Interviewer: An isoleucine on one of the target's helices has three of the binder's aromatic side chains gathered against it. It belongs to an anti-anti-sigma regulatory factor from Actinomadura, and the binder is a nanobody, numbered sequentially along its chain.

The target: MRTPFTTPSGISVKFSPRQTVLRLPAVFGLANYDDLRDCSRRLLDDGTPAMVLDLTGCEYCDPSTMEAILRLHIHVSEVDTPLSLRLPASGTVPRVCATTGVSRVVPVEETGADGPPTHLHGRFRR

The starting nanobody: QVQLVESGGGLVQTGDSLRLSCAASGRTDSINLMGWFRQAPGKERELVAAILKVFGFKYYADFAKGRFTISRDNAKNMLYLRMSSLKPEDTAVYYCAAKENVRGVGVFKNIDYWGQGTQVTVSS

In silico complex, binder last:
């Protein structure tokens, strides 16, 4: 399971010796929940050393996104696999993670990466 | 400190329902997880269901899904477990549990506070 792939609902999976990264699509919600659950269970069964849930490309999330993150956290903790979140530097996603308390429960990587810079002043995004 | 006192156990028949209660007292504001564990004779203690403070998120063990419901009354500092469609294999001592730190691995390990337990016996 070393070849990167994308799940039917658009979750991108990449492997490295240190971790498996699951990158969520720009819009993630209830329609993607089963896909994340099933994919992550298979990856944990295969014995990944660590897992990263990457939301840096995610522009919208809803309450089901927060539930899916918490459920994943519990599943990885049961098999002693570390999980971390990779969040956009700004916007709705990190704000919702903070206000719901999810970012205080699931470790967040220190990140300088942003999501797509579509609405920033262009000259500031170099 | 946090004190947990369970009640509501007893002897019931296969197919019956039963509601367990757990009264929490003390410094409960630092608690981020409350839950129910059970231990049958000769077996290890196992998770039944939990509620995380964050998002009010509820989690159930596979054997409990569809049959058991965890809930919390914040005003009364009460945790409940409603068990339905009980089976003889549900016979165990049921413990209320509380944990402060749920970050990182081992969410259901190293529980900080336990109740004394309440016996549930399900006859065939």
């Amino acid at each position: 399971m070393r070849t990167p792939f994308t799940t039917p609902s658009g979750i991108s999976v990449k492997f490295s010796p240190r971790q498996t990264v699951l990158r969520l699509p720009a819009v993630f919600g209830l329609a993607n929940y089963d896909d994340l659950r099933d994919c992550s269970r298979r990856l944990l069964d295969d014995g990944t050393p660590a897992m990263v849930l990457d939301l840096t490309g995610c522009e919208y999330c809803d309450p089901s996104t927060m539930e899916a993150i918490l459920r994943l956290h519990i599943h990885v903790s049961e098999v002693d696999t570390p999980l971390s979140l990779r969040l956009p530097a700004s916007g709705t996603v990190p704000r919702v993670c903070a206000t719901t308390g999810v970012s205080r429960v699931v470790p967040v990587e220190e990140t300088g990466a942003d999501g797509p810079p579509t609405h920033l002043h262009g000259r500031f995004r170099r | 400190q946090v004190q947990l006192v369970e009640s509501g156990g007893g002897l019931v028949q296969t197919g019956d329902s039963l509601r367990l209660s757990c009264a929490a007292s003390g410094r409960t504001d630092s608690i981020n997880l409350m839950g129910w564990f059970r231990q049958a004779p000769g077996k290890e203690r196992e998770l039944v269901a939990a509620i995380l403070k964050v998002f009010g998120f509820k989690y159930y063990a596979d054997f409990a899904k569809g049959r058991f419901t965890i809930s919390r009354d914040n005003a009364k500092n009460m945790l409940y477990l409603r068990m339905s469609s009980l089976k003889p294999e549900d016979t165990a001592v049921y413990y209320c549990a509380a944990k402060e730190n749920v970050r990182g691995v081992g969410v259901f390990k190293n529980i900080d506070y336990w109740g004394q337990g309440t016996q549930v016996t399900v006859s065939s």

How do they meet?

Designer: The binder's CDR2 loop lies along the target's helix from Met66 to His75, including that isoleucine, Ile74. CDR3 reaches the target's Ser77 to Asp80 and Ser103 to Pro107. Every structure and every effect on binding here is computed, not measured.

Interviewer: The starting nanobody is our reference until a mutant beats it. Is Leu52Ala + Gly104Asp in the binder beneficial, detrimental or neutral?

Designer: Highly detrimental, by prediction. Leu52 in CDR2 only grazes the target's Ile74, and Gly104 in CDR3 lightly brushes its His73, Ser77, Val105 and Pro107. The mutant cannot be placed reliably on the target, and neither mutation can be blamed alone.

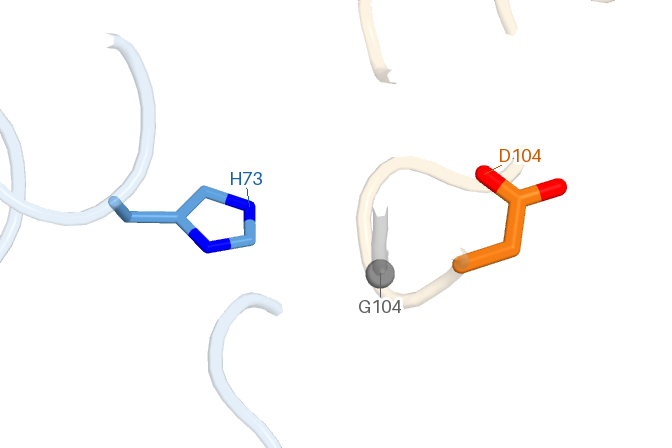
Gly104Asp near the target's His73, with the old side chain in gray, the new one in orange and target residues in blue. Throughout, dashed lines are the polar contacts of just the one model drawn; only those that persist from model to model count as bonds in the text.

Interviewer: Is Val54Ile, in CDR2, a gain or a loss?

Designer: A predicted loss. Both side chains rest against the target's Leu70, Gly101, Val102 and Val105, but the binder's Tyr59 now loses contact with the target's His75. I infer that valine already fills this hydrophobic spot and the extra carbon nudges the loop.

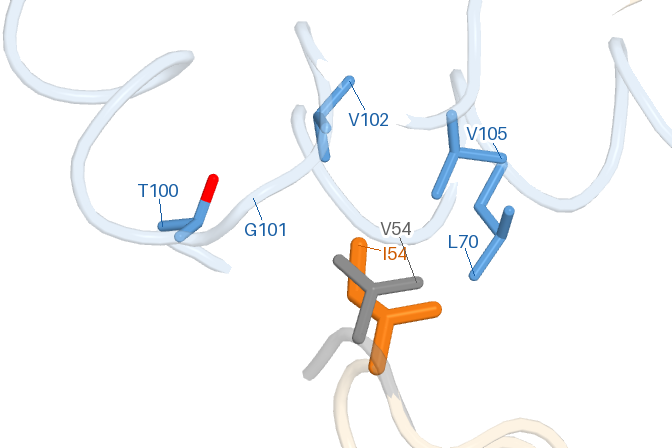
Val54Ile among the target's Leu70, Thr100, Gly101, Val102 and Val105.

Interviewer: Does Phe55Trp + Gly104Leu improve the fit?

Designer: No, modelled binding worsens. Tryptophan in CDR2 covers the same target residues as phenylalanine, Met66, Glu67 and Leu70, while Leu104 makes no lasting contact. The added bulk finds no new partners, though either mutation could be responsible.

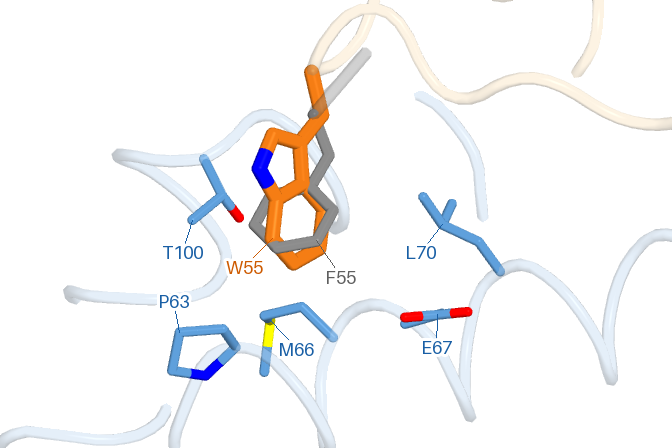
Phe55Trp beside the target's Met66, Glu67 and Leu70.

Interviewer: Does Phe108Glu, in CDR3, strengthen or weaken the complex?

Designer: It is predicted to weaken it severely. Phe108 lies against the target's Ile74 and Glu78, and with glutamate no convincing arrangement emerges. Removing a hydrophobic ring probably hurts, and a negative charge beside Glu78 may add to that.

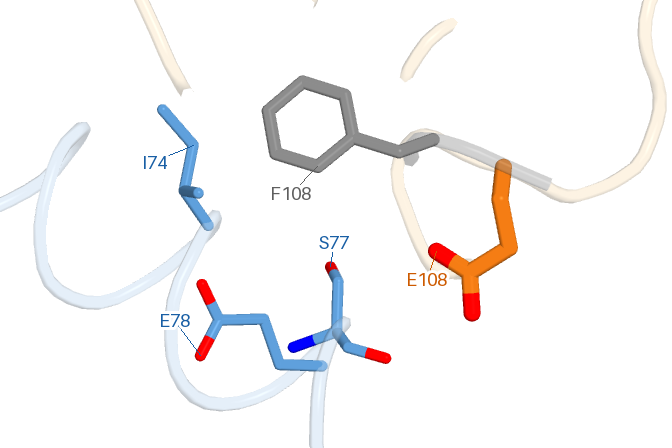
Phe108Glu with the target's Ile74, Ser77 and Glu78.

Interviewer: What is the impact of Tyr59Phe + Phe108Tyr?

Designer: Negative, the model suggests. Without its hydroxyl, residue 59 in CDR2 keeps the target's Ile74 but loses His75. With one added, residue 108 keeps Glu78 but leaves Ile74. The binder's Phe55 and Phe57 also shed contacts, and new backbone hydrogen bonds from its Gly104 apparently don't compensate. This pair can't tell us which hydroxyl matters.

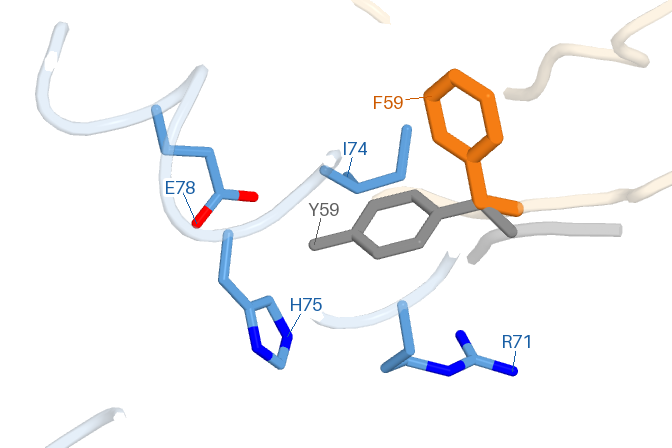
Tyr59Phe with the target's Arg71, Ile74, His75 and Glu78.

Interviewer: Up, down or flat for Arg103Ile, in CDR3?

Designer: Sharply down in predicted binding. Arginine hydrogen-bonds to the backbone of the target's Ser103 and Arg104 and leans on its Val105 and Pro107. Isoleucine, whose side chain cannot form hydrogen bonds, only touches Arg104. The backbone bond between the binder's Gly106 and the target's Ser77 goes too.

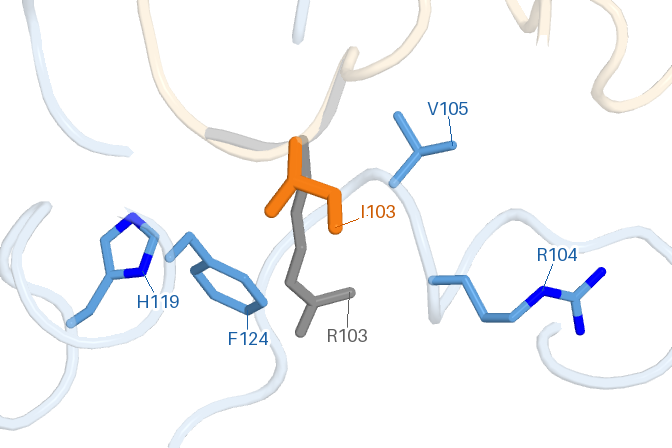
Arg103Ile, with the old binder laid onto the new pose, near the target's Arg104 and Val105.

Interviewer: How would you label Arg103His?

Designer: Neutral in the prediction, so the reference stays. Histidine also gives up arginine's hydrogen bonds, and the Gly106 bond is again among the losses. However, it touches both Arg104 and Pro107 of the target, and the binder's Gly104 gains backbone bonds to the target's His73 and Val105. Those may compensate, which would make arginine's own bonds replaceable.

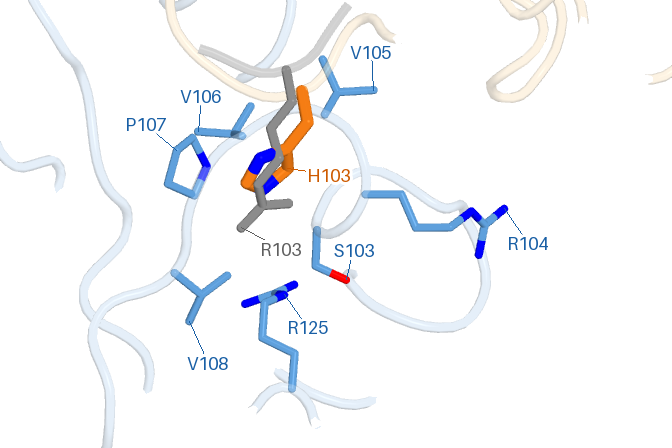
Arg103His beside the target's Ser103, Arg104, Val105 and Pro107.

Interviewer: Is Phe57Leu, in CDR2, a gain or a loss?

Designer: Seemingly a wash in the model. Leucine keeps the target's Glu67, Leu70 and Arg71 but falls short of Ile74, which the binder's Leu52 now covers. The binder's Lys58 gains a backbone hydrogen bond to Arg71, while Tyr59 loses His75. A ring appears optional here, but Phe57 stays.

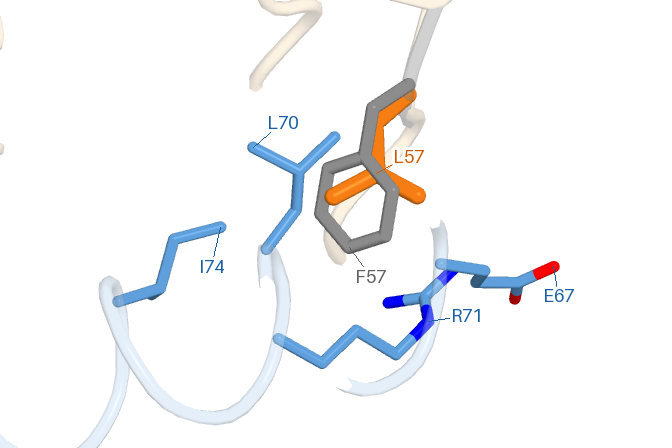
Phe57Leu against the target's Glu67, Leu70, Arg71 and Ile74.

Interviewer: Does Val105Ser + Lys109Arg, both in CDR3, improve complementarity?

Designer: Yes, predicted binding improves, and this becomes the reference. Lysine forms a salt bridge with the target's Asp80 alone. Arginine's broad guanidinium group bridges both Glu78 and Asp80 and hydrogen-bonds to the Glu78 backbone. Serine drops valine's contact with the target's Pro82 but stays on Asp80, a suitable neighbour for a polar residue. Both changes make chemical sense, and I can't divide the credit.

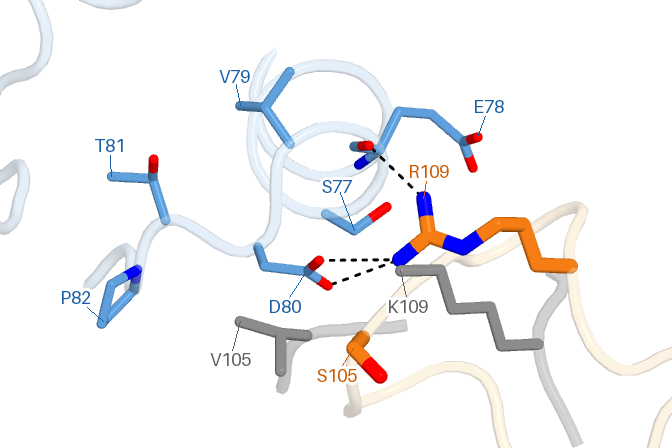
Val105Ser + Lys109Arg with the target's Glu78, Asp80 and Pro82.

Interviewer: On that reference, does Phe108Tyr alone strengthen or weaken the complex?

Designer: It weakens it greatly, according to the prediction. Tyrosine keeps the target's Ile74, but both the packing and the backbone hydrogen bond to Glu78 disappear. In neither tyrosine mutant does the ring hold both partners, which suggests that the hydroxyl is hard to accommodate.

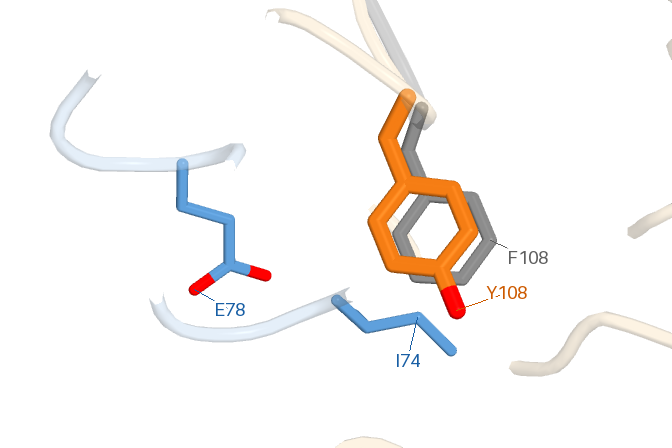
Phe108Tyr beside the target's Ile74 and Glu78.

Interviewer: How would you describe the impact of Gly106His, in CDR3?

Designer: Negative, as computed. Glycine makes a backbone-to-backbone hydrogen bond with the target's Ser77. Histidine trades that for a hydrogen bond and packing with Asp80, and the binder's Val102 and Arg103 each lose a hydrogen bond. The loop may need glycine's flexibility to lie close to the helix.

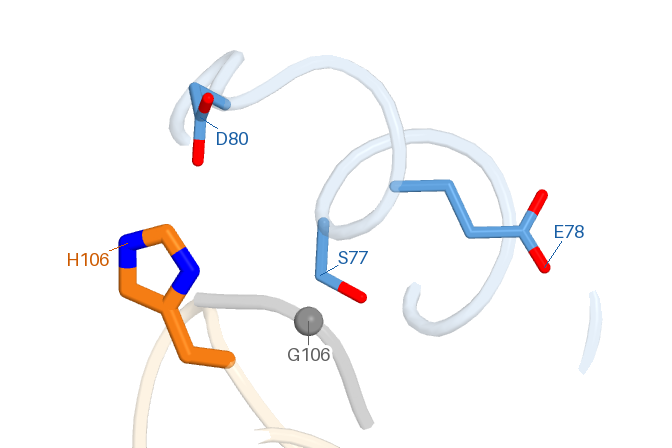
Gly106His near the target's Ser77, Glu78 and Asp80.

Interviewer: Up, down or flat for Phe108Ser?

Designer: Far down, in the model. The ring on the target's Ile74 and Glu78 is gone, and the binder finds no dependable position. Serine is uncharged, so repulsion isn't needed to explain a loss here. With glutamate and tyrosine, it points to a need for a large, wholly nonpolar side chain.

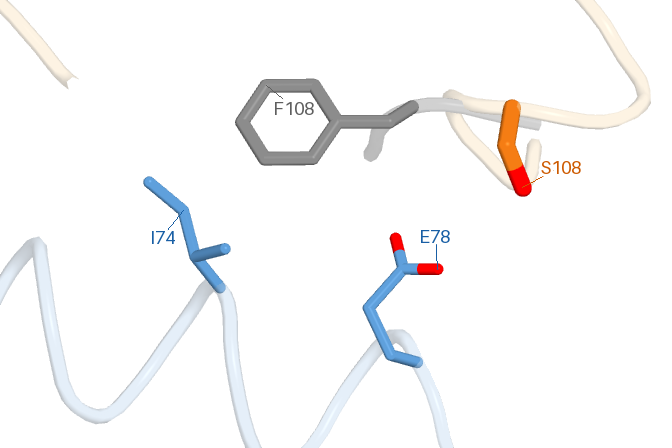
Phe108Ser, laid onto the earlier design's pose, with the target's Ile74 and Glu78.

Interviewer: Which label fits Gly104His?

Designer: Neutral for expected binding, and it isn't kept. Glycine just skims the target's Ser77, and histidine finds no consistent partner. Since this position can take a sizeable side chain, bulk here is an unconvincing explanation for the two earlier double mutants.

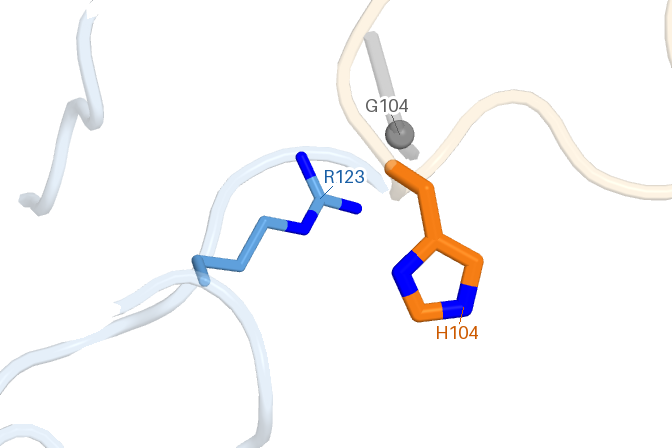
Gly104His with the target's Arg123.

Interviewer: Is Val54His a gain or a loss?

Designer: A large predicted loss. Valine nestles against the target's Leu70, Gly101, Val102 and Val105, whereas histidine merely grazes Thr100 and Gly101. The binder's Val107 also loses a backbone hydrogen bond to the target's Glu78. As with isoleucine, the spot seems to resist anything larger than valine, and a polar ring suits it even less.

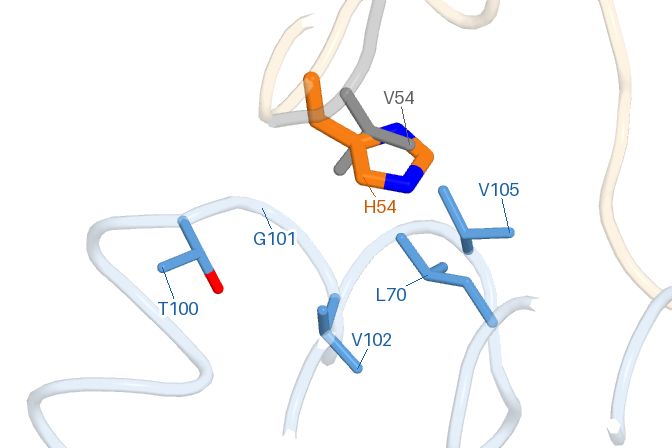
Val54His with the target's Leu70, Thr100, Gly101, Val102 and Val105.

Interviewer: Does Val102Ile, in the binder's CDR3, improve the fit?

Designer: Yes, computed binding improves, making this the new reference. Isoleucine keeps the backbone hydrogen bond to the target's His73 and the packing on its Val105, while the binder's Arg109 adds a bond to the Ser77 backbone. The extra carbon may give a closer hydrophobic fit, but the contacts alone don't explain the gain.

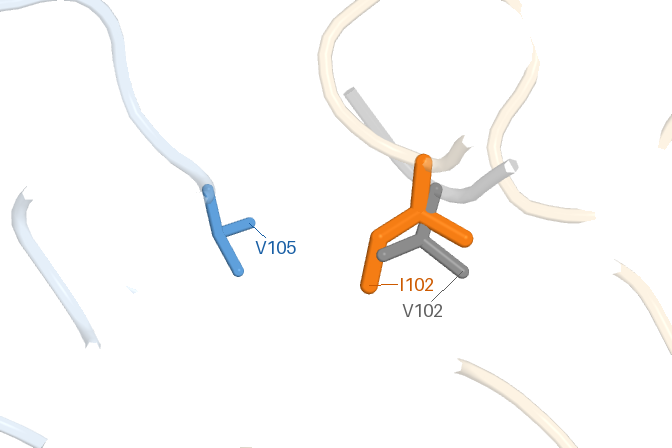
Val102Ile against the target's Val105.

Interviewer: Does Phe55Leu strengthen or weaken the complex?

Designer: It is expected to strengthen it, so it joins the reference. Phenylalanine here touches the target's Met66, Leu70 and Thr100, and leucine keeps only Met66 and Thr100. Despite a few losses elsewhere, the binder's Tyr59 now packs against the target's His75 and hydrogen-bonds to it. Perhaps a smaller hydrophobic residue lets CDR2 settle better along the helix.

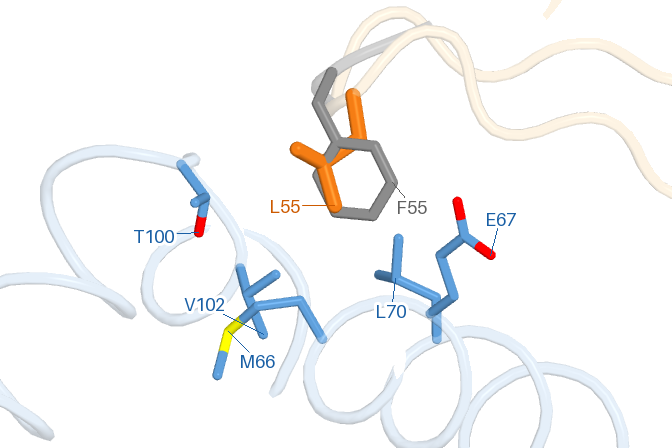
Phe55Leu with the target's Met66, Leu70 and Thr100.

Interviewer: What is the impact of Gly106Arg?

Designer: Negative, the prediction says. Arginine gains a salt bridge with the target's Asp80 but loses the backbone bond to Ser77. The binder's Tyr59 and Phe108 lose hydrogen bonds, and its Val107 stops packing on Ser77. As with histidine, reaching Asp80 from here seems to cost more than it brings.

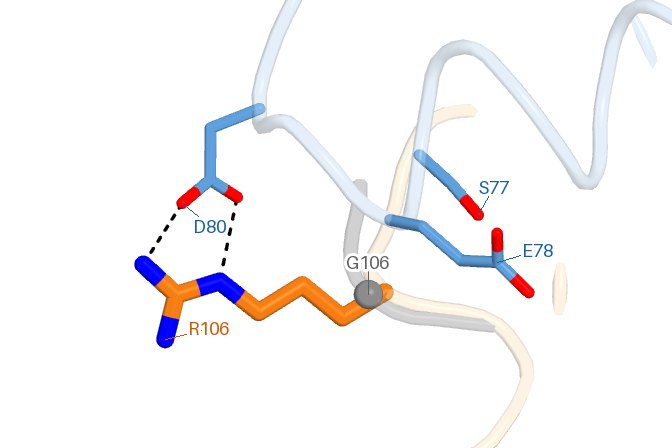
Gly106Arg near the target's Ser77, Glu78 and Asp80.

Interviewer: Which design comes out best overall?

Designer: The one carrying Phe55Leu + Val102Ile + Val105Ser + Lys109Arg. It is predicted to bind far better than the starting nanobody, with a confidently modelled interface.

Its sequence: QVQLVESGGGLVQTGDSLRLSCAASGRTDSINLMGWFRQAPGKERELVAAILKVLGFKYYADFAKGRFTISRDNAKNMLYLRMSSLKPEDTAVYYCAAKENIRGSGVFRNIDYWGQGTQVTVSS

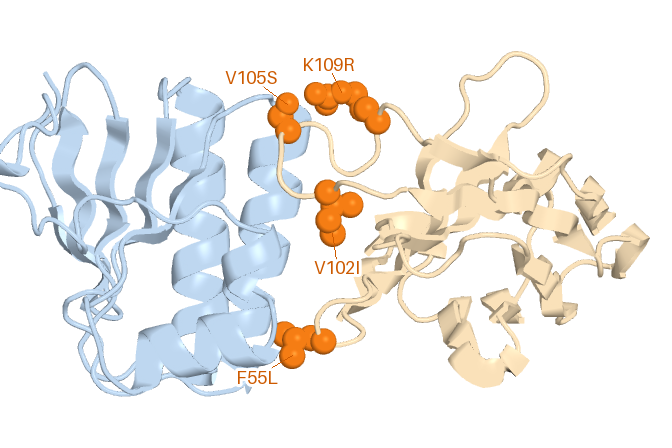
The whole final complex, with the target in pale blue, the binder in pale orange and the side chains that differ from the start as orange spheres.

Interviewer: So what does this target want from a binder?

Designer: The predictions favor closely sized hydrophobic side chains. That means the binder's Phe108 on the target's Ile74 and Glu78, its Val54 in the spot around the target's Leu70, its Leu55 by Met66 and its Ile102 on the target's Val105. Binder position 57 accepts phenylalanine or leucine, and Tyr59 supplies a hydrogen bond to the target's His75.

At the acidic edge formed by the target's Glu78 and Asp80, they favor the binder's Arg109 together with Ser105, while Gly106 keeps its backbone bond to the target's Ser77. Binder position 103 does well with arginine or histidine.

They argue against enlarging the binder's Val54, putting a polar group at 108, using isoleucine at 103, or trading the backbone bond at Gly106 for a side chain that reaches the target's Asp80.